Shaping a nanobody against an archaeal CRM domain

The surface covered by this nanobody lay on an archaeal CRM domain-containing protein. It comprised a helical face rich in glutamate, an acidic loop beside it, and a patch of leucine and isoleucine bordered by a second loop. All structures and binding effects described here were computed, and none was measured.

Target sequence: MSALRKRDTKGSKFCAWCQEMKEIPANIRRMAHDRDFRVTLRIGRSGLSDAMYDELNAQLSSRKVVKIKINKGLTDEREERRQIFEEIAERTGSVLVDARGNVAIYWLK

Starting nanobody: QLQLVESGGGLVQAGGSMRLSCAASRNIRVLRIGWHRQAPGKQRELVAKILLRSIKYADSVKGRFTISRDNTKNTVYLQMNSLKVEDTAVYYCAALDLETNRRYWGQGTQVTVSS

Predicted starting complex, target first:
């Protein structure tokens, strides 16, 4: 599902993203939007290191749904941040459920 | 750990074109690579940068300059068209390694646009 992104229009997100979001179970969507759902991994000065991925993969394996935050200093640019969040989903084999500001939520199906 | 080698600078007439190259000593997939320039008496300014599929240009060069990358050659290019005298500057390649959060700079290459 996450690998089925299509690019039918130039620069468009017309794609499997829209279909994949609709296939997320309702309980996962509710968890992702719960205001009490805590960030459990912060990406700071060490960047997107192997240690960071090891920790995120461990959390995803244990909890299935993980909220992360990119601390200020890695990038201020919204488009760069979106690309980083998508790269993280690809590297972990997880679904990017939501992304707002410096925060993203991943679900390991 | 990361070396950046710039090439392609020189003298060009206004209205002309020039391509700068920045070769990295290793894989550039998760590197933010960009070009900055510093004209005499001015502060260094961003010209263009690229990270994954994200590209940004300074307003002063939009439509005239194009940044691109070749991951197989670990190289980023700056194609500069319709050059103006005010584009005269030392151009620096810079990289931010997102895996280590370290920044690297090249030594710079002079671009001189004559009228």
């Amino acid at each position: 599902m996450s690998a089925l992104r299509k690019r039918d229009t130039k620069g468009s997100k017309f794609c499997a993203w829209c279909q994949e979001m609709k296939e997320i179970p309702a309980n996962i969507r509710r968890m992702a939007h719960d205001r009490d759902f805590r960030v459990t991994l912060r990406i700071g000065r060490s960047g997107l290191s192997d240690a960071m991925y090891d920790e995120l993969n461990a959390q995803l394996s244990s909890r299935k749904v993980v909220k992360i935050k990119i601390n200020k200093g890695l990038t201020d640019e919204r488009e760069e941040r979106r690309q980083i969040f998508e790269e993280i989903a690809e590297r972990t084999g997880s679904v990017l459920v939501d992304a707002r500001g410096n925060v993203a939520i991943y679900w390991l199906k | 750990q990361l070396q950046l080698v710039e090439s392609g600078g020189g003298l060009v007439q206004a209205g002309g074109s020039m391509r700068l190259s920045c070769a990295a000593s290793r894989n550039i997939r998760v590197l933010r690579i960009g070009w900055h320039r510093q004209a005499p008496g001015k502060q260094r300014e961003l010209v263009a940068k690229i990270l994954l599929r994200s590209i940004k240009y300074a307003d002063s060069v939009k439509g005239r300059f194009t940044i691109s990358r070749d991951n197989t050659k670990n190289t980023v290019y700056l194609q500069m068209n319709s050059l103006k005298v005010e584009d005269t500057a030392v151009y620096y390649c810079a990289a931010l390694d997102l895996e280590t959060n370290r920044r690297y700079w090249g030594q710079g290459t002079q671009v001189t646009v004559s009228s």

Residues are numbered sequentially along each chain, without an antibody scheme. At the start, binder Arg29 and Arg32 in CDR1, and Lys49, Arg53 and Lys56 in CDR2, formed salt bridges with target glutamates. Binder Leu51 in CDR2 and Leu98 in CDR3 both rested against target Ile84. Each mutant was made from the running best and compared with it.

Leu51Ile was predicted to weaken binding. The leucine had lain against Glu80 and Ile84 on the target helix, and the mutant could not be placed reliably. Isoleucine is similarly hydrophobic but branches closer to the backbone, so shape may have mattered here.

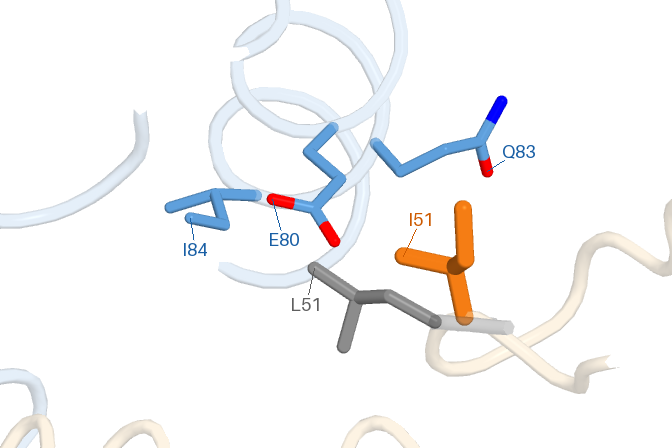
Leu51Ile near target Glu80, Gln83 and Ile84, with the old side chain gray, the new one orange and target residues blue. Only one of the repeated predictions is pictured each time, with dashes for its possible hydrogen bonds; some don't hold up in repeat predictions, and the text doesn't count them.

With Arg53Tyr, computed binding went down. The arginine had hydrogen-bonded to target Gln83, packed against it and paired with Glu86. No dependable model of the new interface emerged, but a neutral tyrosine could not have kept that salt bridge.

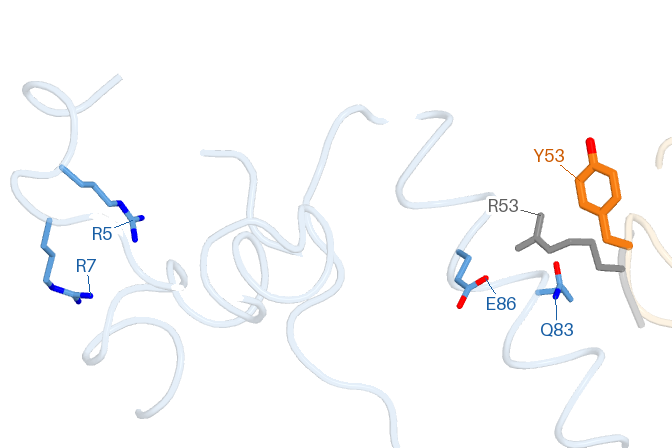
Arg53Tyr with target Arg5, Arg7, Gln83 and Glu86.

Glu99Ser, in CDR3, was predicted to stabilize the complex and was carried forward. Both side chains only grazed the target loop around Leu48. Elsewhere, binder Leu52 gained packing against target Glu87, while binder Asn101 lost its packing against target Arg45. Removing a negative charge near an acidic target may have helped, although the contacts offered no clear explanation.

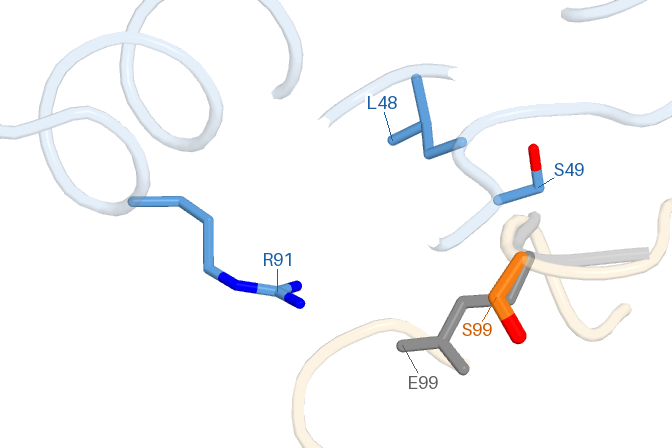
Glu99Ser beside target Leu48, Ser49 and Arg91.

The double mutant Arg29Tyr and Asn101Asp had much weaker predicted binding. Binder Arg29 had paired with target Glu87 and Glu90, and binder Asn101 had hydrogen-bonded to the backbone of target Arg45. The mutant's position was uncertain. Both edits made the binder more negative, plausibly a poor match for this surface, but their effects could not be separated.

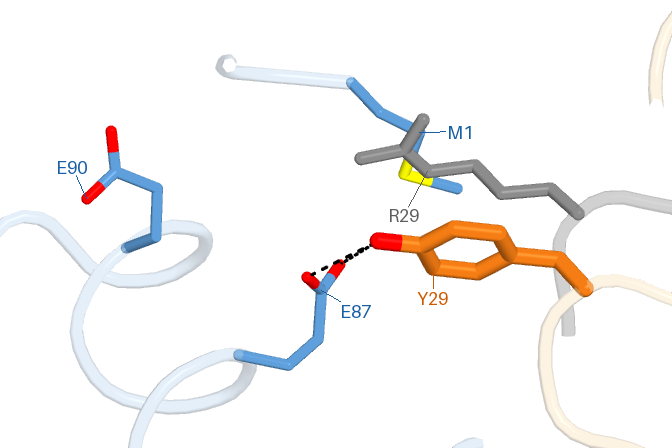
Arg29Tyr with target Met1, Glu87 and Glu90.

Arg29Leu together with Leu51Pro was predicted to destabilize the complex greatly. The first edit removed the charge facing target Glu87 and Glu90, and the second replaced the leucine lying on target Glu80 and Ile84. Proline may also have distorted CDR2, though there was no trustworthy structure to show it.

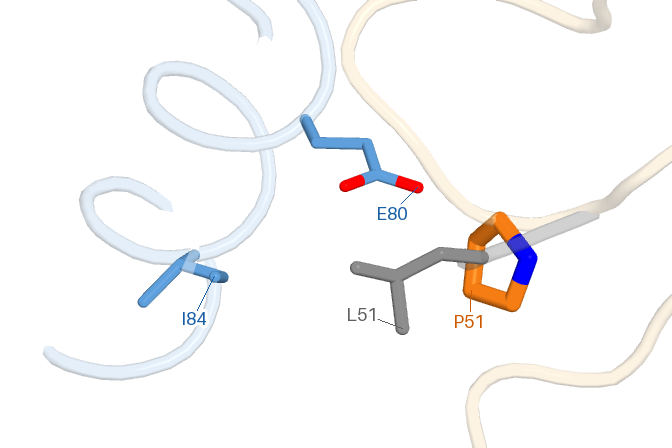
Leu51Pro, laid onto the earlier design's pose, near target Glu80 and Ile84.

Leu98Val was predicted to be damaging. The leucine had touched target Leu48, Leu74 and Ile84, while its backbone hydrogen-bonded to that of Leu48. The mutant had no well-defined placement, perhaps because the shorter valine could not span this hydrophobic patch.

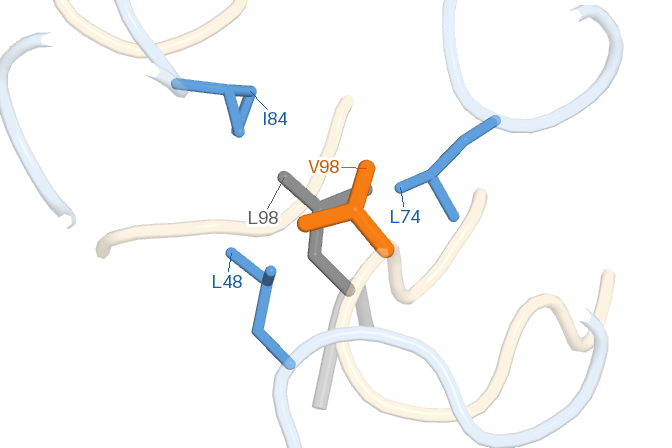
Leu98Val among target Leu48, Leu74 and Ile84.

Leu31Thr with Ser99Tyr left computed binding about the same, and neither was kept. Binder position 31 made no steady contact before or after. Tyr99 packed along target Leu48, Ser49 and Asp50 and hydrogen-bonded to Asp50, but binder Arg32, Leu52 and Leu98 lost packing against target Glu80, Glu87 and Leu48, respectively. The gains and losses may have cancelled.

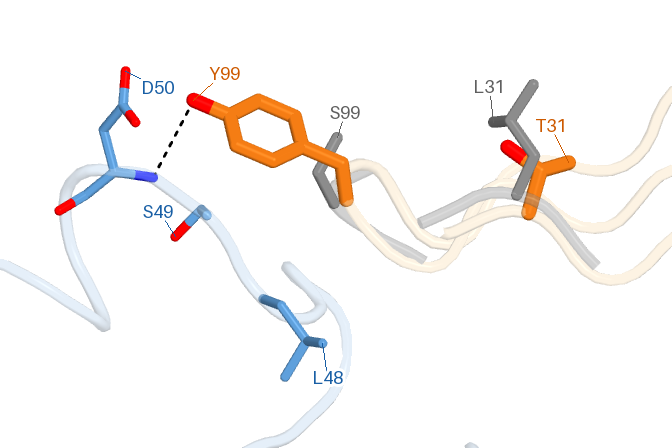
Ser99Tyr and Leu31Thr, with target Leu48, Ser49 and Asp50.

When Leu98Trp was combined with Ser99Met, computed binding went down sharply. No reliable arrangement of the complex was found. Tryptophan may have been too bulky for the patch that leucine had occupied, but a contribution from methionine beside the target loop could not be excluded.

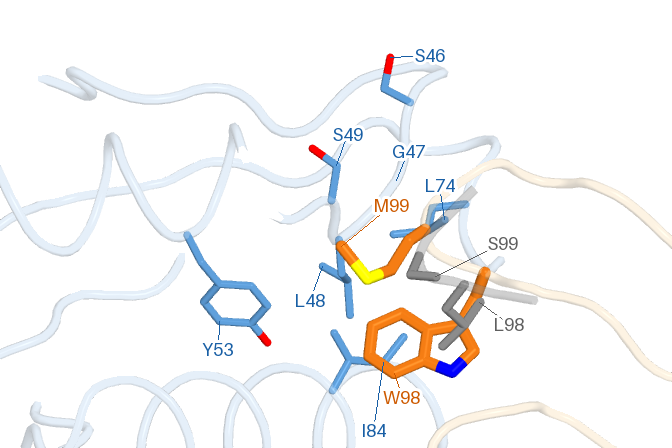
Leu98Trp and Ser99Met, laid onto the earlier design's pose, with target residues including Leu48, Tyr53, Leu74 and Ile84.

Leu98Phe was predicted to be tolerated, without a gain, so leucine stayed. Phenylalanine preserved the backbone hydrogen bond to target Leu48 and the packing against Leu74 and Ile84, and it leaned on Thr75 instead of Leu48. Binder Arg32 lost packing against target Glu80. The patch apparently had room for a hydrophobic side chain somewhat larger than leucine.

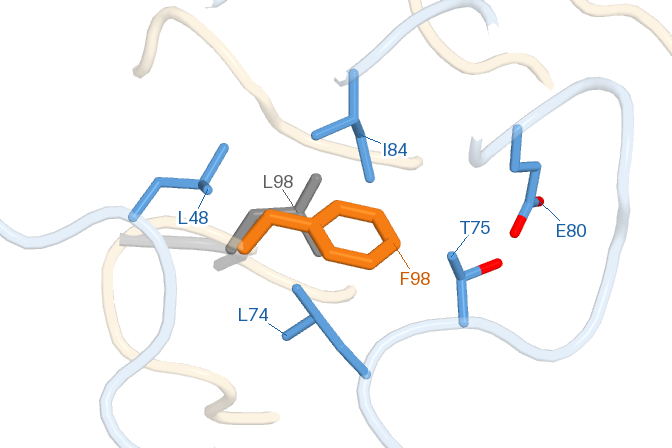
Leu98Phe with target Leu48, Leu74, Thr75, Glu80 and Ile84.

Arg29Lys left predicted binding essentially unchanged and was not adopted. Lysine did not maintain the salt bridges to target Glu87 and Glu90, while binder Arg32 gained one to target Asp76. Either the new pair compensated, or the original pairs mattered less than positive charge in general.

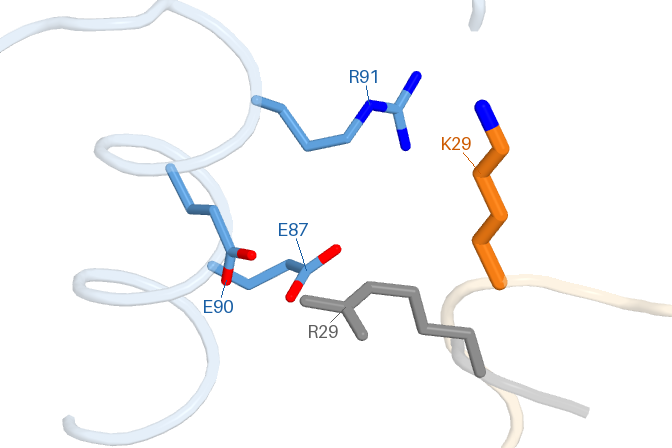
Arg29Lys near target Glu87, Glu90 and Arg91.

For Lys49Tyr, predicted binding was weaker. The lysine had bridged target Glu77 in the acidic loop and Glu80 on the helix. The mutant's contacts could not be established, but a bulky neutral ring was probably a poor substitute for a positive charge between carboxylates.

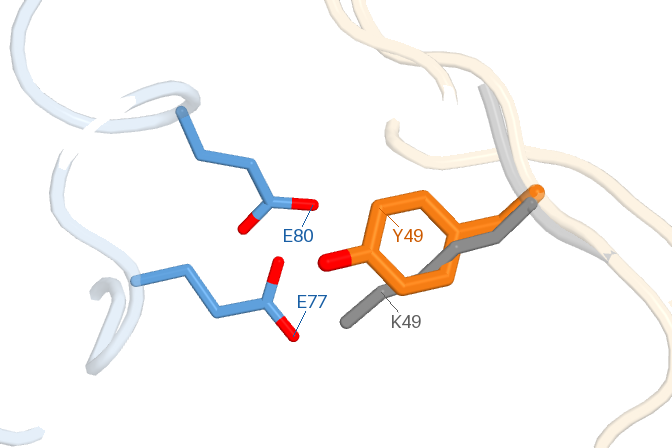
Lys49Tyr, laid onto the earlier design's pose, beside target Glu77 and Glu80.

Ser54Tyr together with Leu98Met was predicted to strengthen binding greatly, and both entered the running best. In CDR2, serine had touched target Glu79 and Glu80. Tyrosine extended that packing to Glu77 and Gln83 and hydrogen-bonded to Glu77. An aromatic ring can lie against the carbon stems of such polar residues, which may explain the fit.

Binder Met98, flexible and hydrophobic, kept the backbone bond to target Leu48 and the packing against Leu74 and Ile84, though it no longer packed against Leu48. Binder Arg32 gained a salt bridge to target Asp76 and lost packing against Glu80. Neither edit was tried alone, so the credit belonged to the pair.

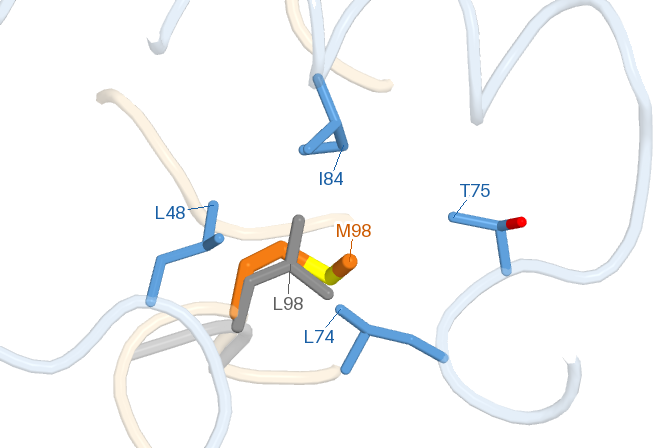
Leu98Met with target Leu48, Leu74, Thr75 and Ile84.

Leu51Gln was predicted to be severely damaging. Where leucine had covered target Glu80 and Ile84, the mutant yielded no convincing interface. A polar amide probably suited Ile84 poorly. Taken with the isoleucine mutant, this suggested a need for both hydrophobicity and leucine's shape.

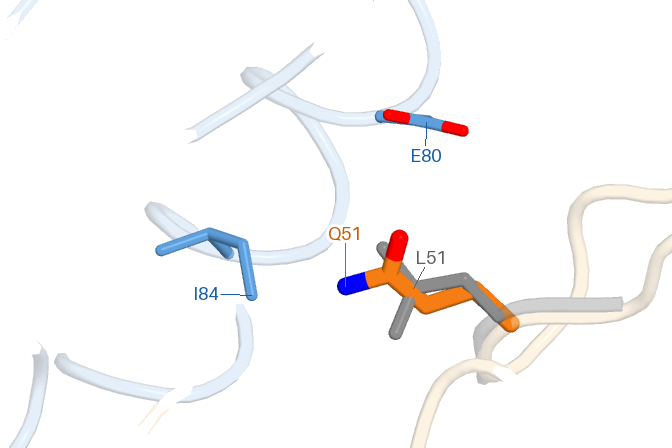
Leu51Gln, laid onto the earlier design's pose, near target Glu80 and Ile84.

Arg32Lys with Thr100Phe was predicted to destabilize the complex. Lysine retained the salt bridges to target Asp76 and Glu80 and added packing against Glu80. Threonine had only brushed target Arg45 and Ser46, and phenylalanine brushed Arg45 alone. These contacts did not explain the loss.

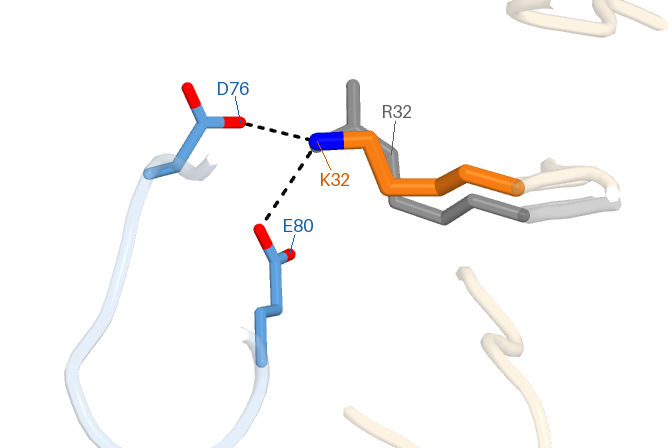
Arg32Lys beside target Asp76 and Glu80.

Leu96Arg, in CDR3, was predicted to be advantageous and was carried forward. Leucine had scarcely reached target Leu74, whereas arginine packed against it and hydrogen-bonded to the backbone of Gly73 and Leu74. Its length and its ability to donate hydrogen bonds to carbonyls probably accounted for the gain. This came even though binder Asn101 lost packing against target Leu74 and binder Arg29 approached the like charge of target Arg91.

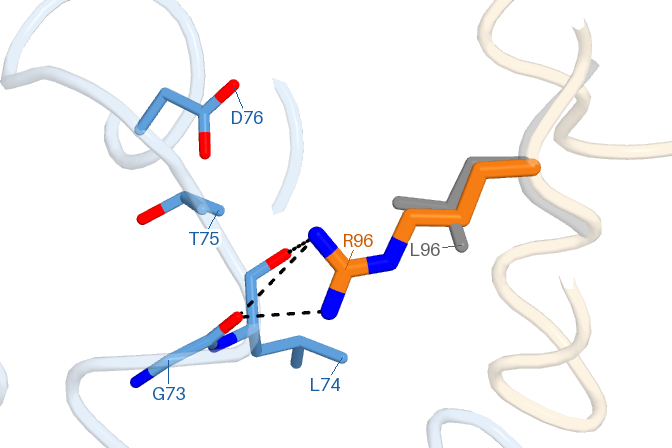
Leu96Arg with target Gly73, Leu74, Thr75 and Asp76.

Asn101Gly was predicted to weaken binding. Asparagine had made only light contact with target Arg45, Ser46, Gly47 and Leu74. Glycine grazed just Arg45 and Ser46, and binder Thr100 gained a backbone hydrogen bond to target Ser46. The contacts gave little reason for the decline, though glycine may have made CDR3 too flexible.

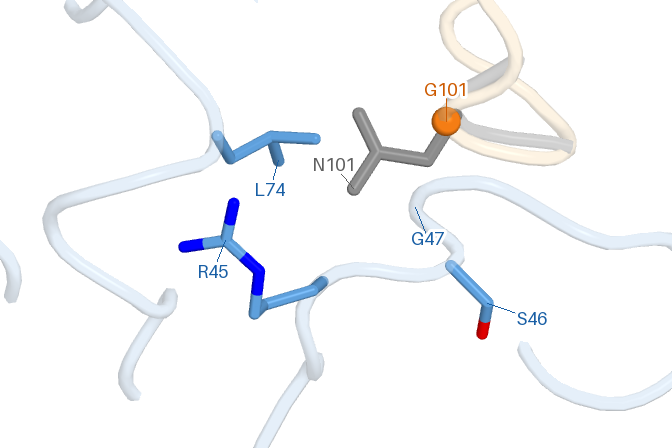
Asn101Gly near target Arg45, Ser46, Gly47 and Leu74.

The best design overall carried Ser54Tyr, Leu96Arg, Leu98Met and Glu99Ser. Its interface was modelled with confidence, and its predicted binding was much stronger than that of the starting nanobody.

Final sequence: QLQLVESGGGLVQAGGSMRLSCAASRNIRVLRIGWHRQAPGKQRELVAKILLRYIKYADSVKGRFTISRDNTKNTVYLQMNSLKVEDTAVYYCAARDMSTNRRYWGQGTQVTVSS

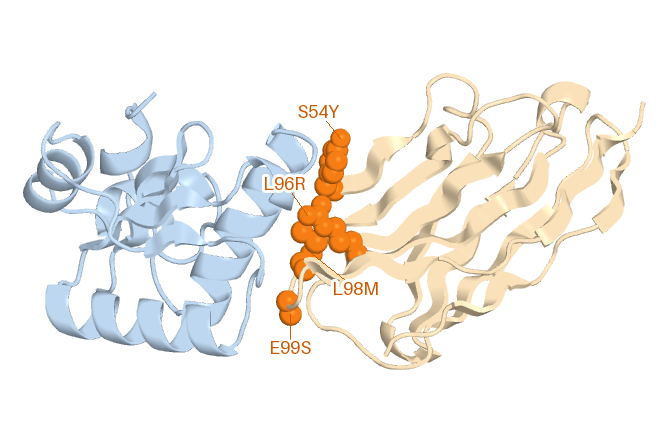
The whole final complex, with the target pale blue, the binder pale orange and the side chains that differ from the start as orange spheres.

Against this target, the predictions favored a hydrophobic centre surrounded by positive charge. The centre called for leucine at binder position 51, against target Glu80 and Ile84, and for methionine, leucine or phenylalanine at 98, covering target Leu74 and Ile84 with a backbone bond to Leu48. Around it, binder Arg32, Lys49 and Lys56 met the acidic loop and helix, Arg53 lay by target Gln83, and binder Arg96 reached the target backbone. Tyrosine at 54 was favored in company with Met98, as was serine over glutamate at 99, while position 29 accepted either arginine or lysine.

The predictions disfavored isoleucine or glutamine at binder position 51, valine at 98, tyrosine at 49 or 53, and glycine at 101. Neutral residues at 29, Lys32, Pro51, Trp98, Met99, Phe100 and Asp101 also warranted caution, although each was seen only in a double mutant.